# Shaping a helical minibinder against RsfS

The starting design is a 65-residue minibinder made of two helices joined by a loop. Both helices lie against the target, the ribosomal silencing factor RsfS from Aeromonadales.

Target sequence: MIINTTNEFDTTAKLQEAAIRSLESSKALDIIAIDVKEHSSITDTMLICTGTSNRHVCAIADRLVDYLAKHGIHGVEVDGTAEGKWVLADLGNVMVHIMQDEARQRYQLENLYRCMAAGIDEQ

Starting binder: SREEEEALRALEEAFENLQEAIRDLAEIAKEQSGGSGAAFYRLLQVLEELLKKAVEMIRRAFARQ

Here is the predicted structure of the unmutated complex.
Amino acid sequence: MIINTTNEFDTTAKLQEAAIRSLESSKALDIIAIDVKEHSSITDTMLICTGTSNRHVCAIADRLVDYLAKHGIHGVEVDGTAEGKWVLADLGNVMVHIMQDEARQRYQLENLYRCMAAGIDEQ
Amino acid sequence: SREEEEALRALEEAFENLQEAIRDLAEIAKEQSGGSGAAFYRLLQVLEELLKKAVEMIRRAFARQ
Repeated sequence: MIINTTNEFDTTAKLQEAAIRSLESSKALDIIAIDVKEHSSITDTMLICTGTSNRHVCAIADRLVDYLAKHGIHGVEVDGTAEGKWVLADLGNVMVHIMQDEARQRYQLENLYRCMAAGIDEQ
Repeated sequence: SREEEEALRALEEAFENLQEAIRDLAEIAKEQSGGSGAAFYRLLQVLEELLKKAVEMIRRAFARQ
């Protein structure tokens, strides 16, 4: 369960910006944000980034959790493989995918969003 | 239509790949990573919503052609 002592991190934009700053400081690659607010009742944004090794992926995740804790956000659920190929940090309104390139290419999260974008109302 | 069917097939294949990976990750998280698998189970719920919406959007777009 996420414990946030300020309402400012209850806004997706501020939480997303904080998460991106942490990912950048950890040298995560290819950071993208996918807005799902109009399509999901559960979360607002999926952040996706790439780590260069299992150690780098796990370090990105650990530093993200530490960064958020220093800003009053505690209880972030983090799940991942033992080898660190895909780690998920659940910030509530923002879910952060930290993946090695192999996993990112295999599961094609960008293709999901391309298909959704192609389904917009066009005349 | 053929275009609609192809778009739906591509979407469903991508989604099935994701569901498989996430179920595996949830099981591994429960066994070894100190997590409950809760983040991955929430992600599965998000993906179900996204798939349903994307199918709806694709069908609506083709119905208007």

Helix 1 rests on target W86, Y107 and C115. The loop and the start of helix 2 make backbone hydrogen bonds to target D79, and helix 2 continues along the target's H39–T43 loop toward its M116. All structures and binding outcomes here come from computer prediction, not laboratory measurement.

## The binder's loop and flanking helices

Step 1. Binder G37 and A39 both hydrogen bond to target D79 through their backbones. Is the G37T, A39H variant predicted to bind worse?

Result: Yes, far worse. H39 hydrogen bonds to target E77 and D90, but binder positions 37–40 all lose their backbone bonds to D79. The larger side chains probably unseat this anchor.

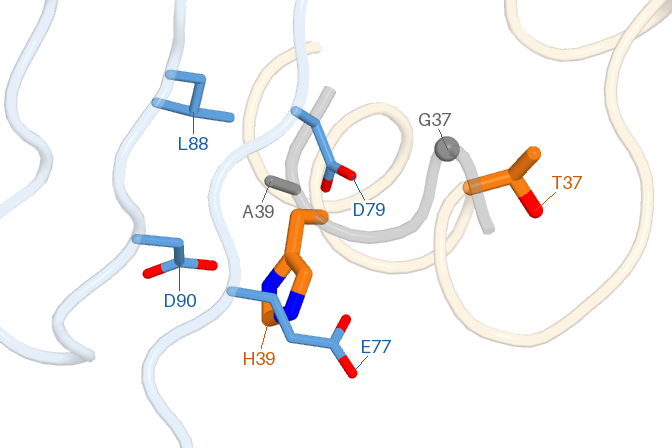
A39H and G37T near target E77, D79 and D90, with old side chains gray, new ones orange and target residues blue. The close-ups each come from a single predicted structure, whose polar contacts are dashed; the discussion ignores those that don't recur across predictions.

Step 2. Binder A21 touches target Y107, L25 touches W86, R42 forms a salt bridge with D90, and R64 grazes the target's tail. If we make A21M, L25F, R42A and R64Q, do we lose predicted affinity?

Result: Yes, it falls. M21 additionally reaches target L109 and L112, but A42 gives up the salt bridge and a hydrogen bond to the target's G92 backbone, a plausible source of the loss.

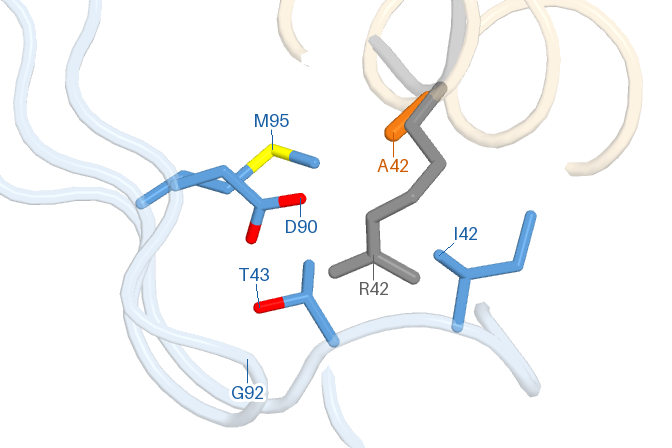
R42A beside target I42, D90 and G92.

Step 3. Binder A21 meets target Y107, S33 brushes G80, and A39 and L43 both lie against L88. Is A21Q, S33N, A39R, L43M an improvement or a regression in modelled binding?

Result: A large regression. The variant cannot be placed reliably, so contacts offer no explanation. Both trials of a bulkier residue at position 39 fare badly, suggesting little room there.

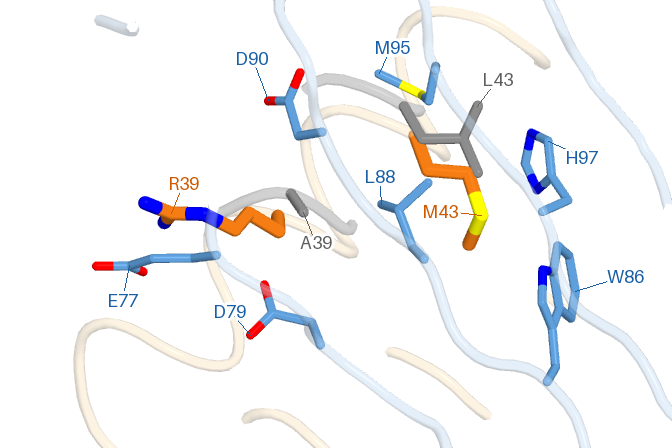
L43M and A39R with target E77, D79, L88 and H97.

Step 4. Binder I22 and L25 rest on target W86, while S36 skims E77 and D79. Should we expect I22V, L25V and S36E to weaken binding?

Result: No, predicted binding is about equal, and the starting design stays. V22 and E36 make no lasting contact, and binder G37 and F40 lose their bonds to target D79. V25 still covers target W86, which may be enough there.

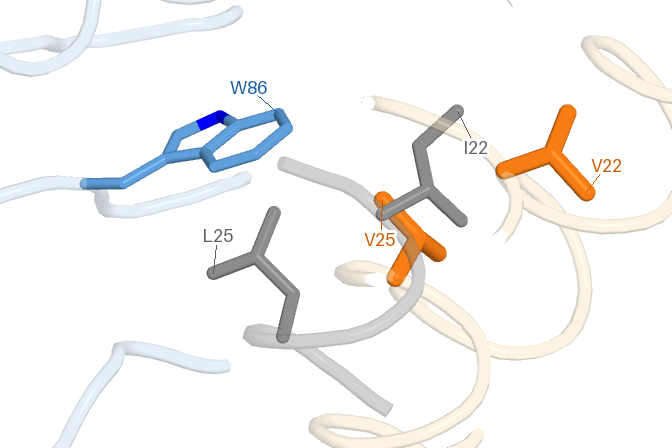
L25V and I22V at target W86, with the old binder laid onto the new pose.

Step 5. Binder L11 touches target C115, and L50 nestles among V36, H39, L112 and M116. Binder L47 and A54 graze that same patch. Do L11R, L47A, L50F and A54E cost computed affinity?

Result: Yes, it drops. F50 keeps only target L112 and M116, while A47 and E54 lose touch. The ring may fit poorly, or the new charges may suit this nonpolar surface badly.

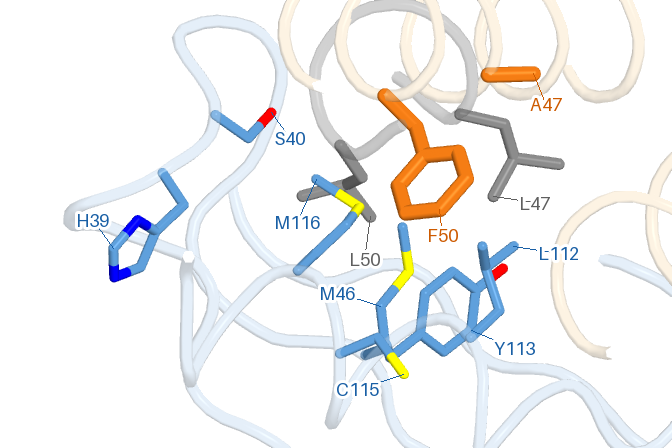
L50F and L47A near target H39, L112 and M116.

Step 6. Binder A7 has no stable contact, Q32 brushes target A82, and F40 lies on D79, G80 and L88. For predicted binding, is A7R, Q32E, F40Y an improvement or a regression?

Result: An improvement, and it becomes the best design so far. Y40 keeps the ring's packing and adds a hydrogen bond to the target's W86 backbone. E32 bonds to the target's G80 backbone, despite sitting near the like-charged D79, and R7 stays free. Either new bond could account for the gain.

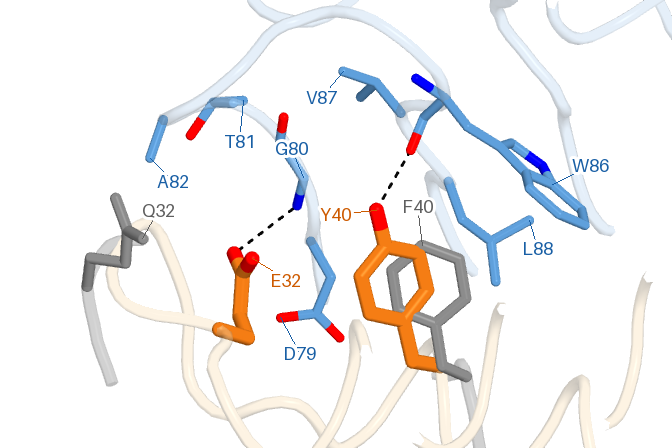
F40Y and Q32E with target D79, G80, W86 and L88.

## Helix 2 along the target's H39–T43 loop

Step 7. Binder E32 bonds to target G80, R42 pairs with D90, and L50 contacts H39, L112, Y113 and M116. Is the E32D, R42Y, L50M variant expected to bind worse?

Result: Yes, much worse. D32 keeps its bond, but Y42 retains only target I42, and M50 only L112 and M116. As in step 2, losing the arginine's salt bridge is a likely contributor, though neither step isolates it.

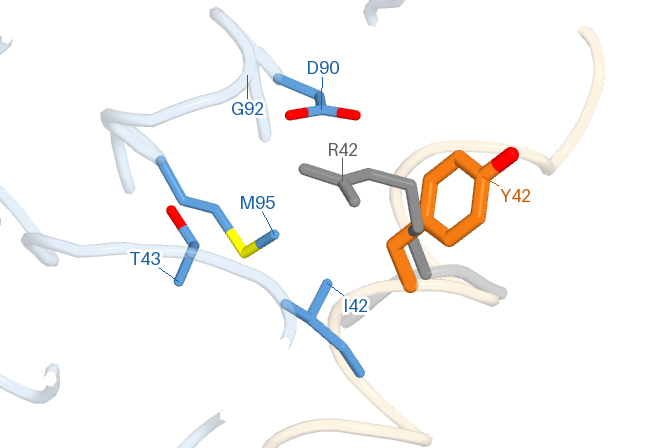
R42Y beside target I42, D90 and G92.

Step 8. Binder Q45 just reaches target I42, and K53 lies against H39 and M116. If we make Q45K and K53Q, does modelled affinity fall?

Result: Yes, it falls. K45 remains marginal, Q53 adds hydrogen bonds to target H39, and binder E32 loses its bond to target G80. These contacts do not clearly explain the decline.

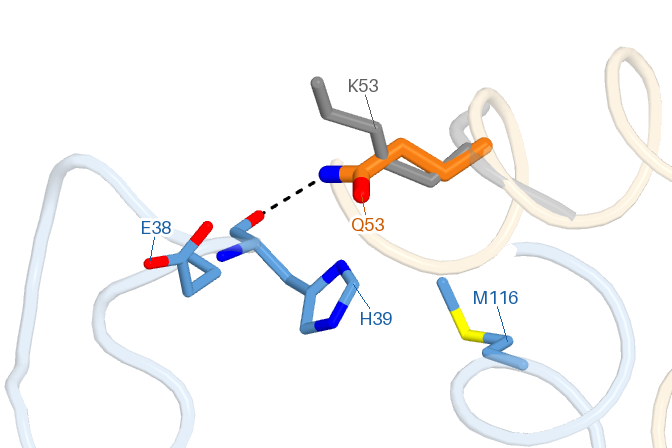
K53Q near target E38, H39 and M116.

Step 9. Binder L43 sits on target M46, W86, L88 and H97, and E49 hydrogen bonds to S40 and S41. Does L43I with E49Q improve predicted binding or set it back?

Result: It sets it far back. Q49 keeps the hydrogen bonds, while I43 trades target M46 and W86 for M95. A neutral amide may hold the serines more weakly than a carboxylate, or isoleucine's branching may fit the target's strands less well.

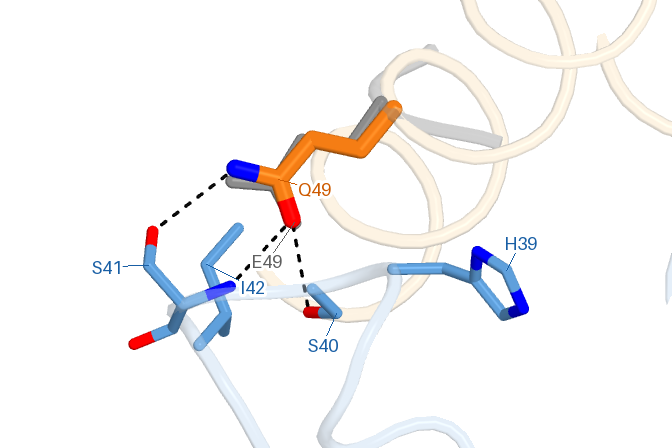
E49Q facing target S40, S41 and I42.

Step 10. Binder E5 makes no steady contact, while L50 and K53 both touch target H39 and M116. Is the E5R, L50N, K53Q variant predicted to bind worse?

Result: No, about equally, and it is not kept. N50 hydrogen bonds to target Y113 and the H39 backbone, and Q53 also bonds to H39. These polar contacts may offset the leucine's lost packing.

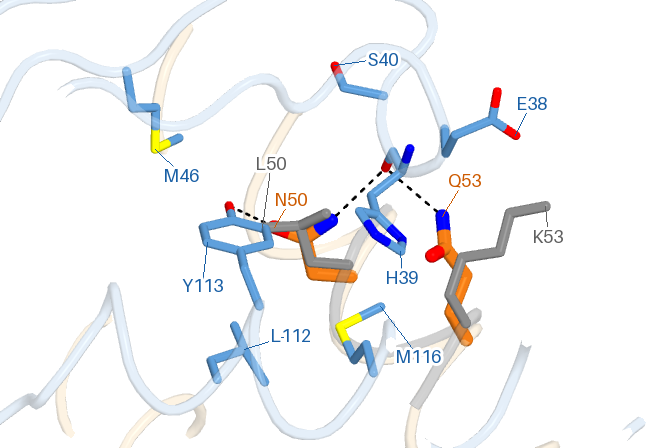
L50N and K53Q with target H39, Y113 and M116.

Step 11. Binder L11 grazes target C115, N17 touches Y107, E49 holds S40 and S41, and L50 sits by H39 and Y113. With L11K, N17D, E49G and L50H, do we lose computed affinity?

Result: Yes, a great deal, and no trustworthy arrangement of the complex emerges. Glycine cannot make the glutamate's side-chain bonds and tends to loosen helices, so it is one suspect among the four changes.

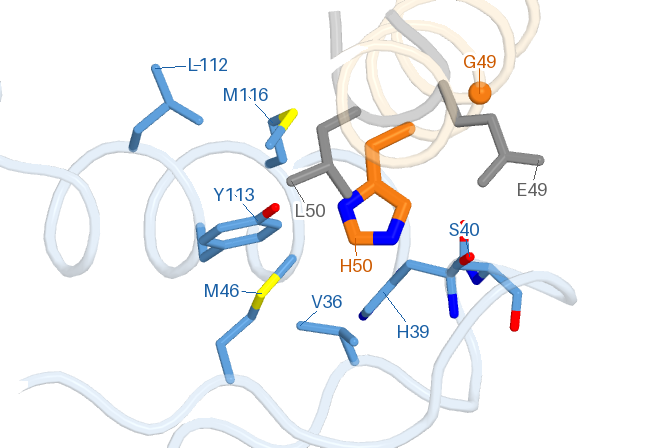
L50H and E49G near target H39, S40 and Y113.

## The target's R106–M116 stretch and its surroundings

Step 12. Binder R7, L8 and R60 have no persistent target contact. In predicted binding, is R7Y, L8D, R60K an improvement or a regression?

Result: Neither; it performs on par and is set aside. Y7 reaches target C115 and K60 forms a salt bridge with E122, but such contacts at the rim seem to add little.

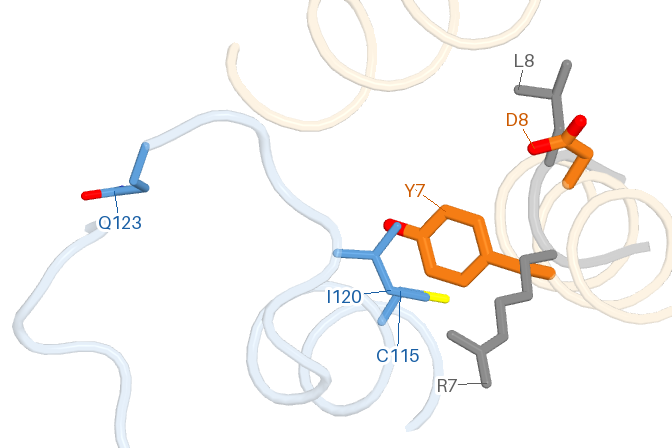
R7Y and L8D near target C115, I120 and Q123.

Step 13. Binder A54 lightly touches target L112 and M116, and R60 is free. Is the A54L, R60E variant expected to bind worse?

Result: No, about the same, so the step 6 design stays. L54 now rests on target L112 and E60 touches nothing steadily. The added packing appears insufficient in this setting.

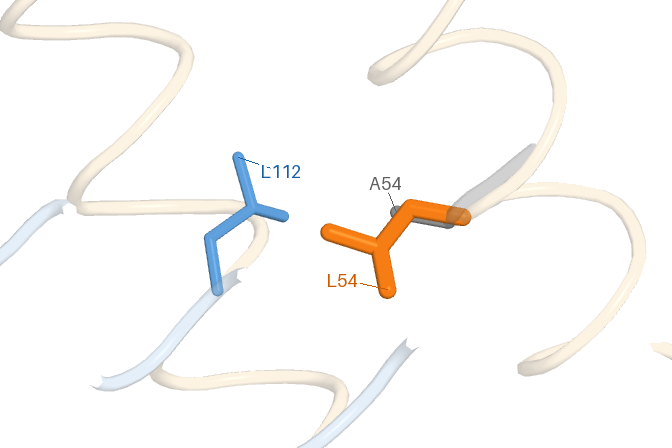
A54L beside target L112.

Step 14. Binder L18, L50 and, faintly, A54 all meet target L112, while R60 has no partner. If we make L18V, L50N, A54L and R60E, do we lose predicted affinity?

Result: No, we gain it, and all four changes carry forward. N50 bonds to target Y113 and the H39 backbone, while V18 and L54 touch L112. Only L18V and L50N distinguish this from step 13. Since L50N also appears in the neutral step 10, the asparagine may help only with suitable packing around it.

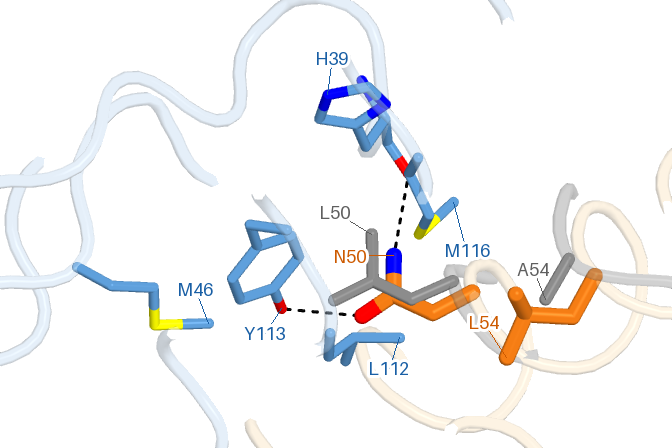
L50N and A54L with target H39, L112 and Y113.

Step 15. Binder I28 skims target E83, and K53 now bonds to the E38 backbone while lying on H39 and M116. Is I28M with K53Q an improvement or a regression in modelled binding?

Result: An improvement, and the new best design so far. M28 reaches target W86, Q53 bonds to the H39 backbone, and binder E32 regains its bond to target G80. Variants carrying K53Q gain nothing in steps 8 and 10, so the benefit may come from methionine on the aromatic ring, or from Q53's new neighbours.

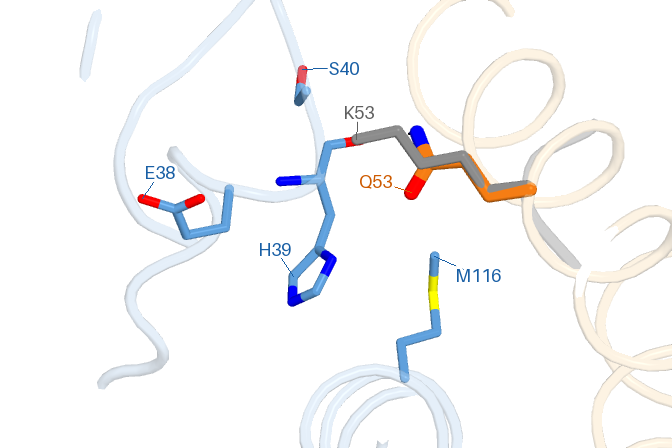
K53Q beside target E38, H39 and M116.

Step 16. Binder Y40 lies on target L88 and bonds to the W86 backbone, and N50 bonds to H39 and Y113. Is the Y40N, N50R variant predicted to bind worse?

Result: Yes, far worse, and its placement is too uncertain to read contacts from. Removing the ring at position 40 probably costs packing, and a long, charged arginine may not fit at 50.

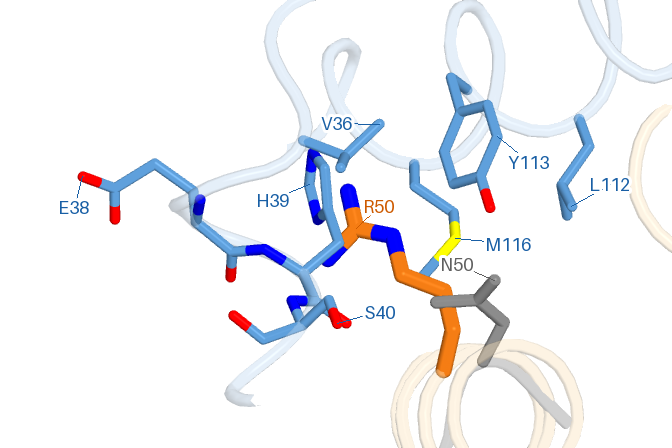
N50R near target H39, L112 and Y113, with the variant laid onto the earlier design's pose.

Step 17. Binder R7 brushes target C115, A118 and G119, E20 forms a salt bridge with R106, and A21 touches Y107. Do R7L, E20D and A21I cost predicted affinity?

Result: No, it is roughly kept, and the changes are not adopted. L7 settles on target A118, G119 and E122, and I21 adds W86, but the shorter D20 loses the salt bridge. The gains and losses may cancel.

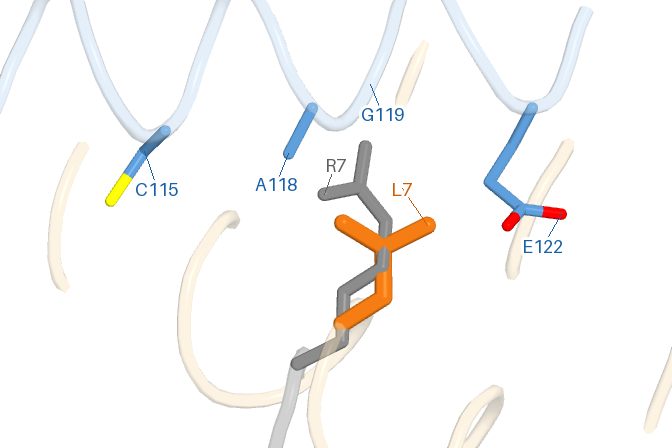
R7L near target C115, A118, G119 and E122.

## The whole interface

The best design overall comes from step 15 and is predicted to bind far better than the start. It carries A7R, L18V, I28M, Q32E, F40Y, L50N, K53Q, A54L and R60E.

Final binder: SREEEERLRALEEAFENVQEAIRDLAEMAKEESGGSGAAYYRLLQVLEENLKQLVEMIREAFARQ

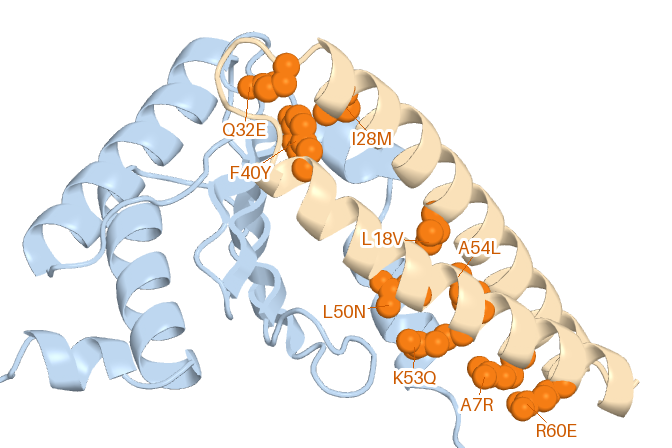
The final complex, with the target pale blue, the binder pale orange and side chains that differ from the start as orange spheres.

Because the changes come in groups, each position's preference is an inference. The predictions favor small residues at binder positions 37 and 39, where the backbone grips target D79, and a tyrosine at 40 that both packs and hydrogen bonds. Along helix 2, they favor arginine at 42 for target D90, leucine at 43 against the strands, and glutamate at 49 for target S40 and S41.

Further along, they favor amides at 50 and 53 facing the target's H39 backbone, in combination with nonpolar residues at 18 and 54 on target L112 and at 25 and 28 on target W86. Positions 7 and 60 tolerate varied side chains. The predictions argue against bulk at 37 or 39, removing the charge at 42 or 49, losing the ring at 40, and placing rings or long side chains at 50.